# Nanobody variants against a Gluconacetobacter UPF0102 protein

The starting design was a 116-residue nanobody (VHH) modelled against the UPF0102 protein C7453_109115 from Gluconacetobacter, where it lay across a helix and the neighbouring strands and loops. The structures and binding effects described here, however plausible, were predicted and not measured.

Target sequence: MVQPEWGKDQLSAGLRTRRQVRGAASHVRGLQAEQAAMAWLLKGGWTILGHRARTRWGEIDLVARQDDLLAFCEVKCRPSYVEAAESLTRHQMRRLANAATALCAAHPDWVCGQMRFDVLLVTADGTVHHIVDAFRPEA

Starting binder: QLQLVESGGGLVQAGGSLRLSCTASGSADVMGWFRQGPGKEREFVAVIRVRDGSAYYVDSVKGRFTISRDNAKNTLYLQMNSLKSEDTAVYYCAAVRSDTGPFSYWGKGTRVTVSS

Co-folded model of the target and the binder:
């Protein structure tokens, strides 16, 4: 992987410790998780409508549509899959619901027959686990 | 293993145009362009699903950049119009294959400099 960054590629490749390598891999994996999720959605037939879609309530990582379904997706990156640990907190659910409402108001052309909140869990090997319908804001 | 080779970078005046090319040595399911500007992290620019041409663009380039593919030549393009100084960056071609999950294949990049 080529990393020609302005002013940041001053370090020799041989100077990193094992701890630094693990930390850098974790950081790079976090940045790559949204890209992996986007690629996964595209391969699965989804149309991407938004990436890091901003609202006053925060960002939604990915907004995608397939047929009559609009999905608001949160991307999570983990070393391995542990389904129970990927539950959304009550505060996260409220924030996502508010953000989705704001996005629908700003983008009426996105709105269709069904809306869903999903989690896309990306593990260290780049596998995407799609947690469909992770919560229901109408409750 | 997939090899990606970019070309078409260079120096261009603001308001001008450039077309970047990326030739791939084999097939890919999704391809895209990324860029890294001075003092910035690498950012997504545009992505295309090879099968049907479905594309998505980062907001800052919508209406100015067009991603496309020539399947016969196995070549990805980025047409960049109405260039601005903030478009100055190294542009990278990247690809996803069915046997990998993320963008696992990257070119070495081509430099674009936009001057006023």
């Amino acid at each position: 992987m080529v990393q020609p960054e302005w002013g940041k590629d001053q370090l020799s490749a041989g100077l990193r410790t094992r701890r630094q390598v693990r930390g850098a891999a974790s950081h790079v994996r976090g940045l790559q998780a949204e890209q992996a999720a986007m690629a996964w959605l595209l391969k699965g037939g989804w149309t991407i409508l938004g990436h890091r879609a901003r609202t006053r309530w925060g960002e939604i990582d990915l907004v995608a549509r397939q047929d009559d379904l609009l999905a608001f997706c949160e991307v999570k990156c983990r070393p391995s899959y542990v389904e129970a640990a990927e539950s959304l907190t009550r505060h996260q659910m409220r924030r996502l619901a508010n953000a989705a409402t704001a996005l629908c108001a700003a983008h009426p052309d996105w709105v269709c027959g069904q809306m869903r909140f999903d989690v896309l869990l990306v593990t260290a090997d780049g596998t995407v686990h799609h947690i469909v319908d992770a919560f229901r804001p109408e409750a | 293993q997939l090899q990606l080779v970019e070309s078409g970078g260079g120096l261009v005046q603001a308001g001008g145009s450039l077309r970047l090319s990326c030739t791939a040595s084999g097939s890919a399911d999704v391809m895209g362009w990324f860029r890294q500007g001075p003092g910035k992290e690498r950012e997504f620019v545009a992505v295309i699903r090879v099968r049907d041409g479905s594309a998505y663009y980062v907001d800052s380039v919508k209406g100015r950049f067009t991603i496309s593919r020539d399947n016969a030549k196995n070549t990805l393009y980025l047409q960049m119009n109405s260039l601005k100084s903030e478009d100055t960056a190294v542009y990278y071609c990247a690809a996803v294959r069915s046997d990998t999950g993320p963008f696992s294949y990257w070119g070495k990049g081509t430099r674009v400099t936009v001057s006023s």

Numbering is sequential along each chain and follows no antibody scheme. Along the target helix, binder F34 met Q35, F44 met M38 and V47 met L42. Binder V30 covered target L42 and K43, with binder D29 also against K43. Beyond the helix, binder R49 hydrogen-bonded to the backbone of target L42 and W46, and binder Y56 to that of target H51. In the binder's CDR3 loop, the T100 backbone bonded to target K43, P102 rested on target A36 and G126, and F103 lay on target Q35 and A39.

## 1. P102V+F103T

Computationally, the binder carrying P102V+F103T bound unfavorably compared with the starting design. The original pair had covered target Q35, A36, A39 and G126, but the variant could not be placed reliably. Losing the proline's rigidity, the aromatic surface or both may have been responsible.

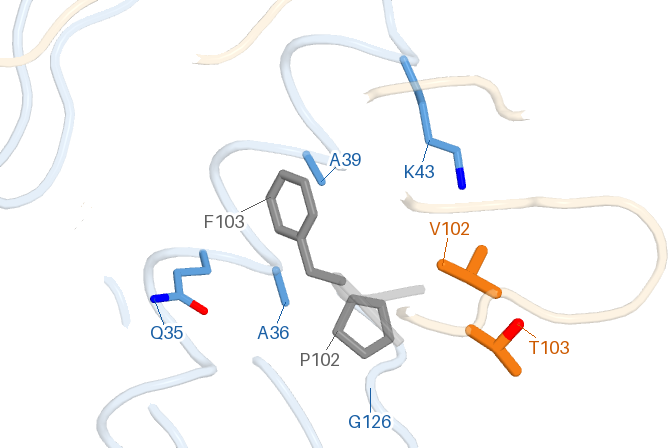
P102V+F103T laid onto the earlier pose near target Q35, A36, A39 and G126, with old side chains gray, new ones orange and target residues blue. Only one of the repeated predictions is pictured each time, with dashes for its possible hydrogen bonds; the text follows the consensus of the predictions, so the two can differ.

## 2. G101A

With G101A, predicted affinity for the target improved. The glycine had only grazed target A36, A39 and G126, whereas the alanine sat against G126. The binder shifted, bringing its F44 onto target Q35 while losing the T100 bond to target K43 and the P102 contact with target G126. The added methyl group may have filled a small gap or steadied the loop. This variant became the running best.

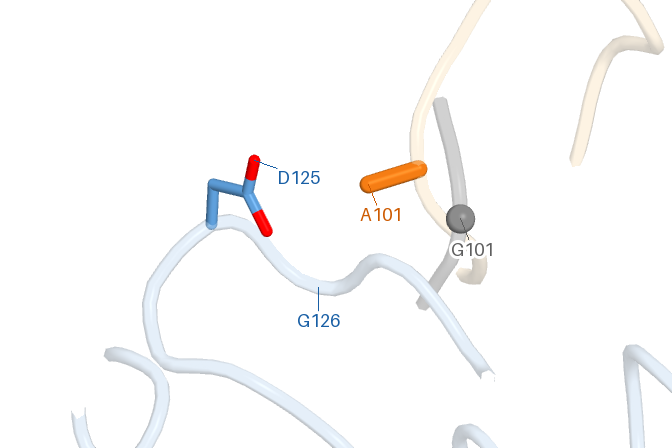
G101A beside target D125 and G126.

## 3. R49N

R49N left modelled affinity greatly diminished versus the running best. The arginine had bonded to the backbone of target L42 and W46 and leaned on target G45, and without it no dependable pose emerged. Backbone carbonyls at the end of a helix suit a long, positively charged donor, and asparagine was probably too short to reach them.

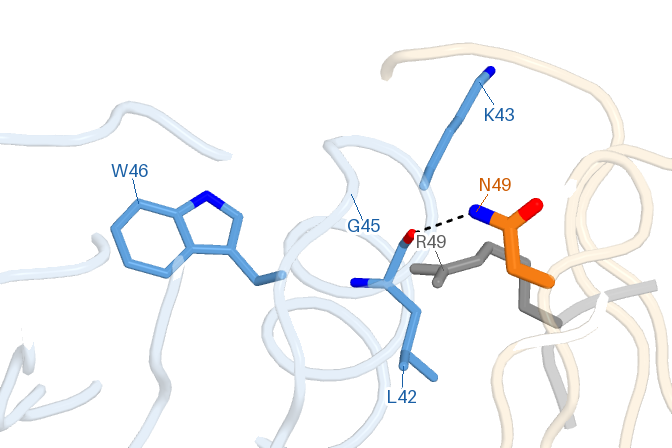
R49N near target L42, K43, G45 and W46.

## 4. Y56F+S98A

Against the running best, Y56F+S98A was predicted to be weaker. Binder F56 kept target I48, G50 and H51 and added L49, but lost M38 and the hydrogen bond to the H51 backbone. Binder A98 gained a backbone bond to target K43, which the serine had only brushed, and a shift took binder F44 off target Q35. The missing tyrosine hydroxyl was a plausible cause, though neither replacement was tested alone.

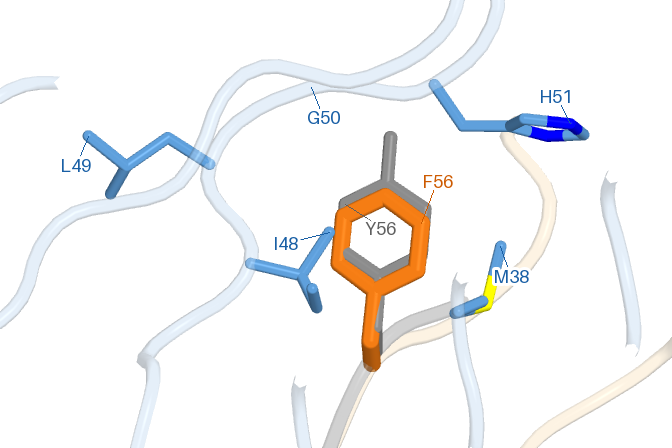
Y56F among target M38, I48, L49, G50 and H51.

## 5. D52T+A101G

Once D52T+A101G was introduced, the nanobody became a much weaker binder in the model. No trustworthy pose was found. A101G removed the methyl group that had met target G126, while binder D52 had held no consistent target contact. The aspartate might have supported its own loop, but its share of the loss was unresolved.

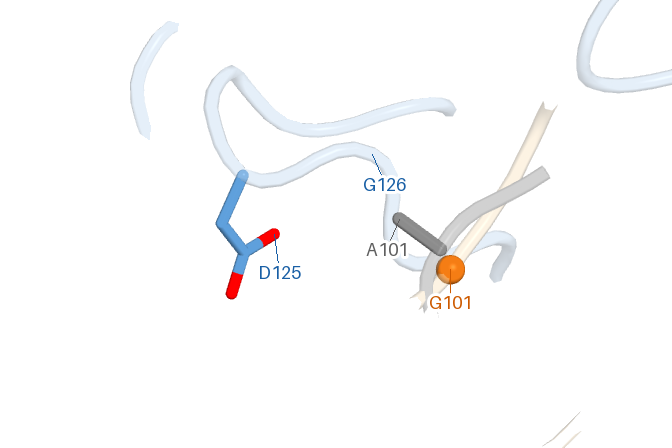
A101G laid onto the earlier pose beside target D125 and G126.

## 6. Y56I+S98W

Y56I+S98W seemed to diminish predicted affinity sharply. The variant's placement was uncertain. Isoleucine lacked both the ring that had spanned target M38, I48, G50 and H51 and the hydroxyl available for hydrogen bonding. Tryptophan may also have been too bulky where binder S98 had skimmed target K43.

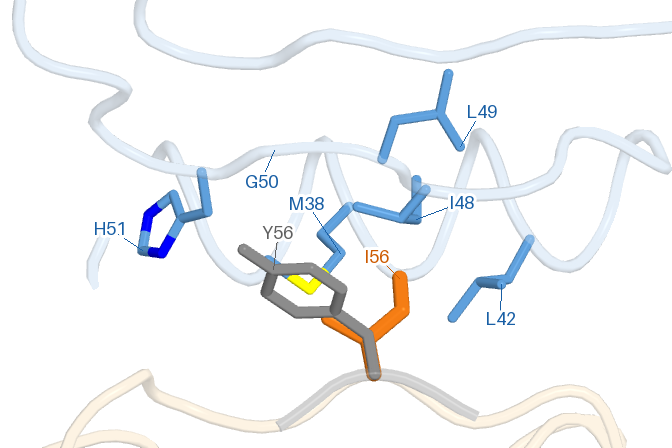
Y56I laid onto the earlier pose near target M38, I48, G50 and H51.

## 7. R51T+S54M

Computationally, the binder carrying R51T+S54M bound comparably to the running best. Binder position 51 had no lasting target contact before or after. M54 settled on target L42, T47 and I48, where the serine had hardly reached. In the shifted pose, binder R42 met target P4, and binder P102 met target W6 and G126. The added contacts brought no evident benefit, and the variant was not kept.

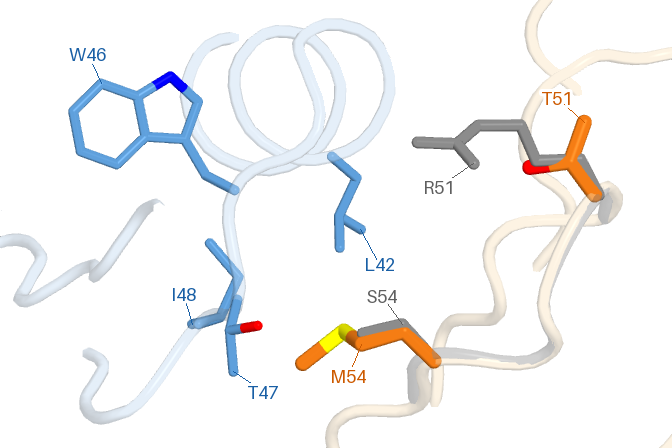
R51T+S54M near target L42, T47 and I48, with the old binder laid onto the new pose.

## 8. S98R

With S98R, computed affinity for the target worsened greatly. The serine had been in faint contact with target K43, and the arginine variant gave no reliable pose. A large cation beside that lysine could have caused crowding, charge repulsion or both.

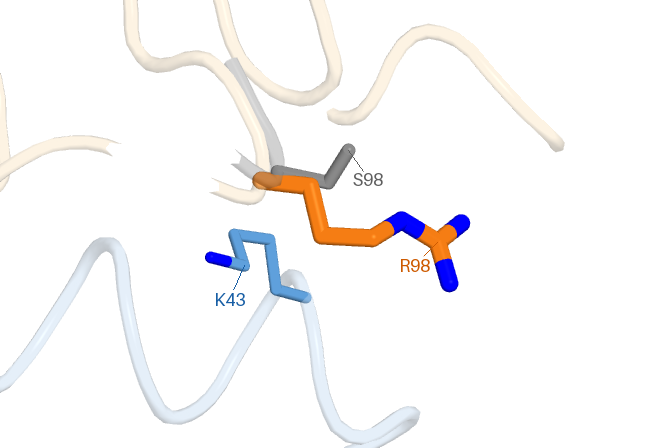
S98R laid onto the earlier pose beside target K43.

## 9. S54N+S98G

S54N+S98G left expected affinity improved over the running best. Both serines had made only glancing contacts. N54 now hydrogen-bonded to target T47, and the G98 backbone to target K43. Binder D99 also formed a salt bridge with that lysine, and binder R42 reached target P4. The amide plausibly suited the threonine, while glycine may have let the loop approach more closely. Their effects were not separated, and both entered the new running best.

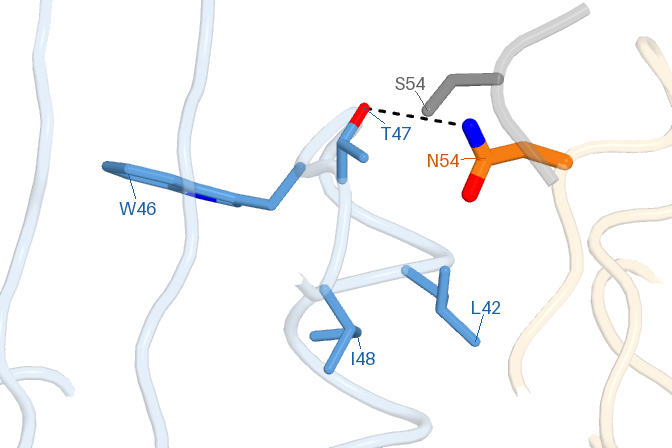
S54N near target L42, W46, T47 and I48.

## 10. N54E+Y56M

Against the running best, N54E+Y56M was computed to be weaker. E54 still touched target T47, and M56 still covered target M38, I48, G50 and H51, but the hydrogen bonds at both positions were gone. The binder also lost its D99 salt bridge, although its R49 gained packing against target L42. Covering the same surface apparently did not make up for the polar interactions.

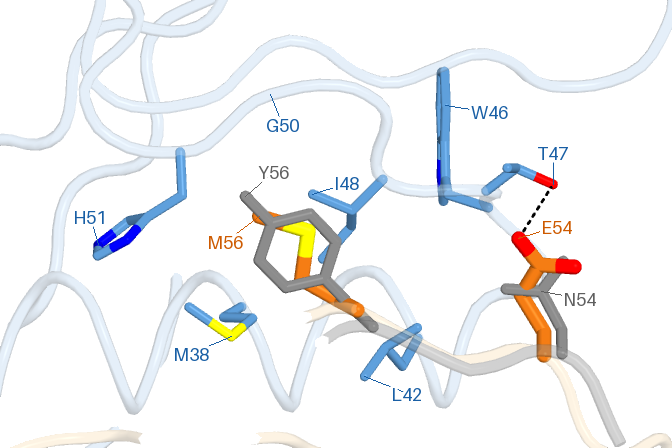
N54E+Y56M near target M38, T47, I48, G50 and H51.

## 11. V47F+N54L

Once V47F+N54L was introduced, the nanobody was predicted to bind far more weakly. It could not be positioned with confidence. A phenyl ring may have overfilled the space where binder V47 met target L42, and the leucine side chain could not reproduce the N54 hydrogen bond to target T47.

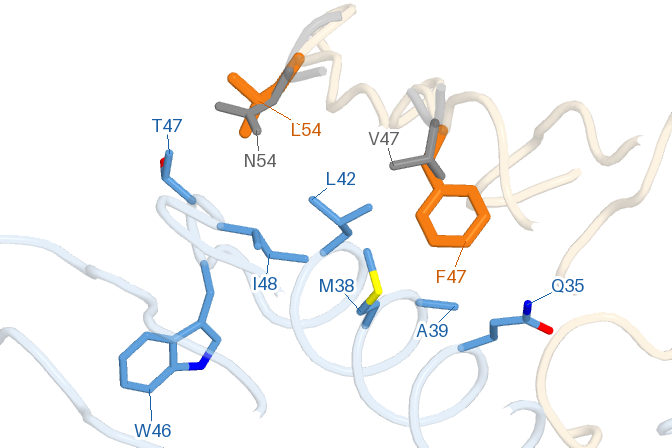
V47F+N54L near target M38, L42, T47 and I48.

## 12. Y56H+D99L

Y56H+D99L seemed to diminish modelled affinity severely. The binder took a different pose altogether. H56 lay on target D109, having left the patch around target I48 and H51, and L99 met target W57 and N98 in place of the salt bridge to K43. These contacts more likely reflected a loss of anchoring than a useful second site.

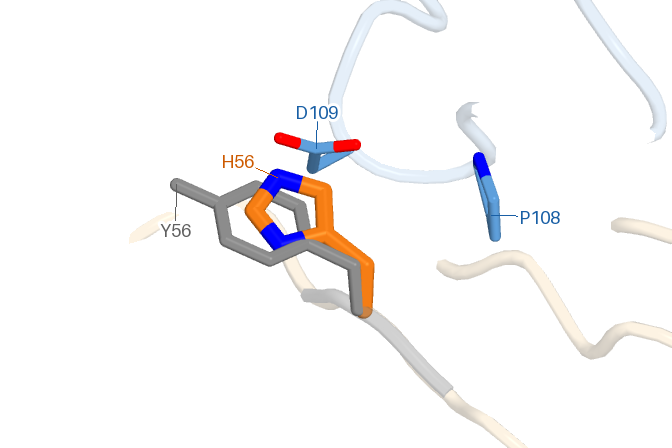
Y56H near target P108 and D109, with the old binder laid onto the new pose.

## 13. V30Q+P102Y

Computationally, the binder carrying V30Q+P102Y bound very unfavorably compared with the running best. V30 had rested on target L42 and K43, and P102 on target A36. Without a credible pose for the variant, the contacts could not show whether the polar glutamine or the larger tyrosine was at fault.

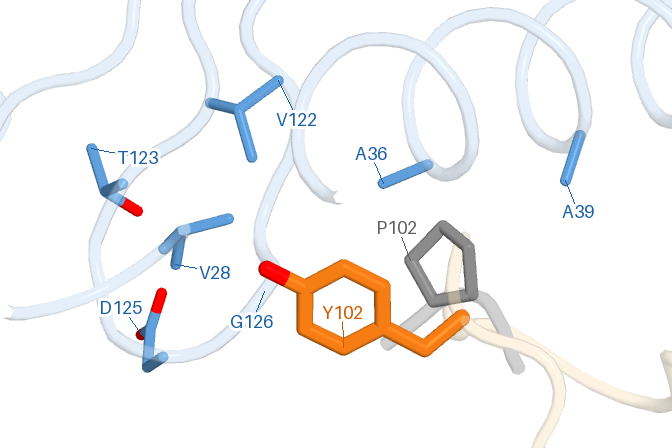
P102Y near target A36, V122, D125 and G126.

## 14. R51K+P102G

With R51K+P102G, predicted affinity for the target was maintained. K51 lost the arginine's slight touch on target G45, and G102 only grazed target A36. A shift brought binder V47 onto target M38 but cost the binder its D99 salt bridge and its R42 and W106 contacts with target P4. Neither original side chain appeared essential, and the running best stayed unchanged.

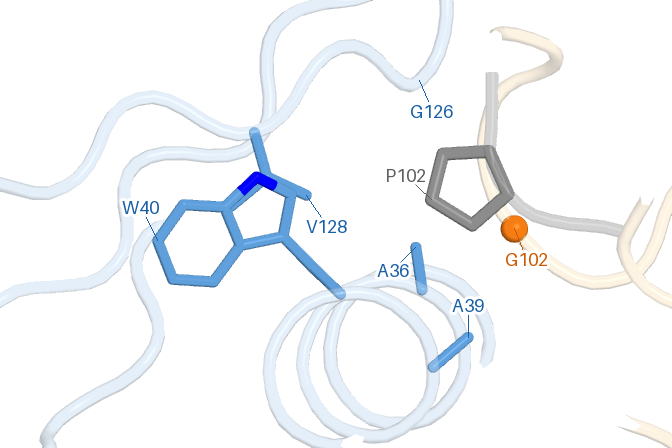
P102G near target A36, A39, W40 and G126.

## 15. S104Q

S104Q retained the computed affinity of the running best. Neither serine nor glutamine engaged the target steadily, which fitted that result. As the pose shifted, binder P102 gained target G126, while binder R42 and W106 left target P4. The replacement was not carried forward.

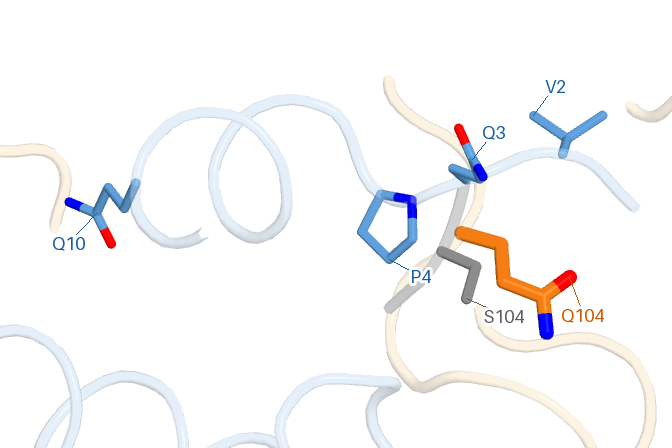
S104Q with target V2, Q3, P4 and Q10.

## 16. V30Q

Against the running best, V30Q alone was predicted to be much weaker. No convincing pose remained. Valine had lain against target L42 and K43, where a longer, polar side chain probably fitted poorly. This replacement was enough to account for the loss in variant 13, leaving the effect of P102Y unknown.

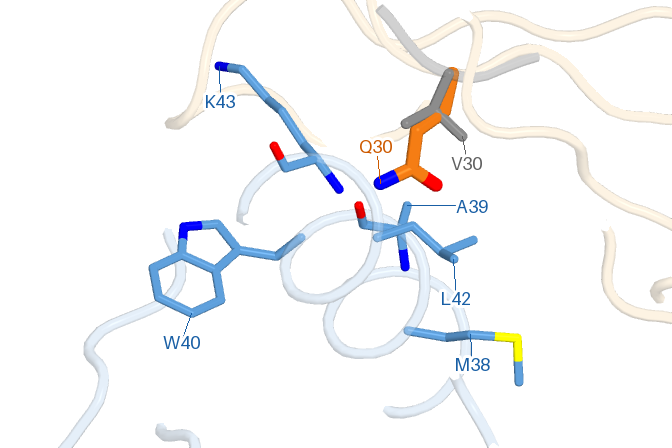
V30Q laid onto the earlier pose near target A39, L42 and K43.

## 17. Y56L+S104F

Once Y56L+S104F was introduced, the nanobody became a far weaker binder by prediction. Its position on the target was unresolved. Binder position 104 had made no regular contact and had tolerated glutamine, so suspicion fell on losing the Y56 ring and its bond to target H51. A penalty from the phenylalanine could not be excluded.

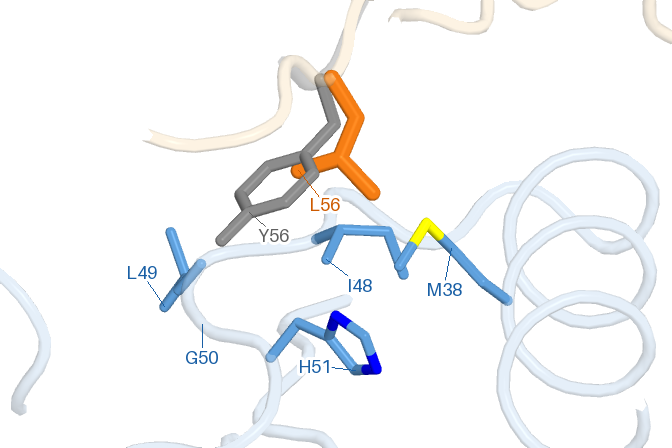
Y56L laid onto the earlier pose near target M38, I48, G50 and H51.

## 18. R51K+P102F

R51K+P102F seemed to enhance predicted affinity greatly. Where proline had met only target A36, F102 spread across target Q32, A36, V122, A124, D125 and G126. K51 again had no steady partner. The binder shifted, adding contacts from V30 to target A39, V47 to target M38 and R49 to target L42, while losing its D99 salt bridge and its R42 contact with target P4.

Variant 14 differed only in having glycine at position 102, so the gain pointed to the phenylalanine. Its ring probably filled a hollow between the target's helix and the turn around D125. Both replacements were kept.

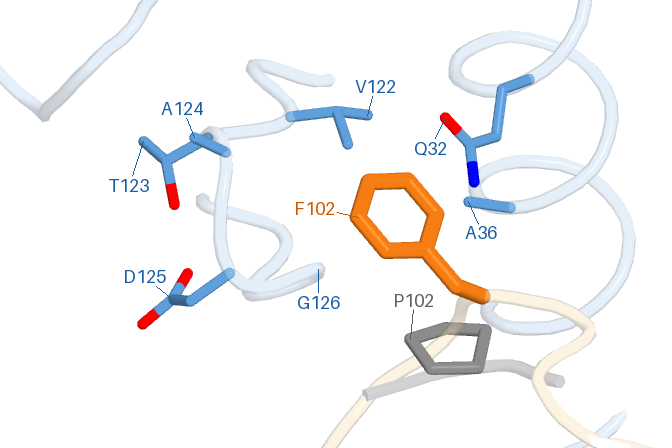
P102F among target Q32, A36, V122, A124, D125 and G126.

## The final design and what the target favored

The best design overall was variant 18, carrying R51K+S54N+S98G+G101A+P102F. It had a confidently modelled interface and was predicted to bind far better than the start.

Final binder: QLQLVESGGGLVQAGGSLRLSCTASGSADVMGWFRQGPGKEREFVAVIRVKDGNAYYVDSVKGRFTISRDNAKNTLYLQMNSLKSEDTAVYYCAAVRGDTAFFSYWGKGTRVTVSS

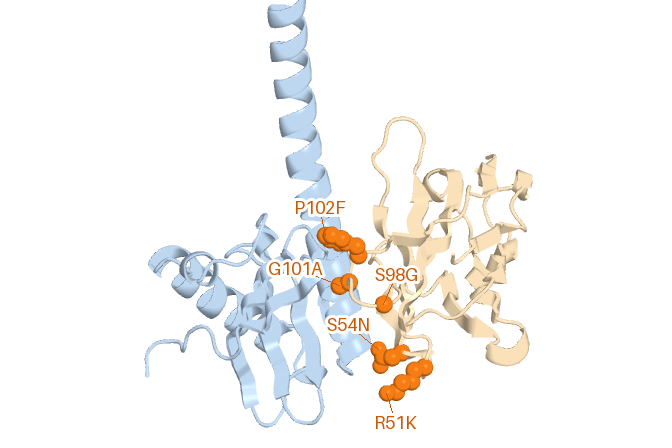
The whole final complex, with the target pale blue, the binder pale orange and side chains that differ from the start as orange spheres.

The predictions favored nonpolar coverage of the target helix and the adjacent turn. The clearest gains came from a small alanine at binder position 101, which finally met target A36 and W40 and bonded backbone to backbone with G126, and from phenylalanine at 102. Compact valines at binder positions 30 and 47 flanked target L42, while binder F34, F44 and F103 covered target Q35, M38 and A39.

Around this patch, the predictions favored hydrogen bonds to the target backbone, from binder R49 to L42 and W46 and from binder Y56 to H51. Every variant lacking that tyrosine fared worse, though each also carried another replacement. Binder N54 and G98 helped as a pair, bonding to target T47 and K43, and binder D29 supplied the final salt bridge to K43.

The models argued against asparagine at binder position 49, glutamine at 30 and arginine at 98, and less directly against bulk at 47. Extra contacts alone did not ensure better predicted binding.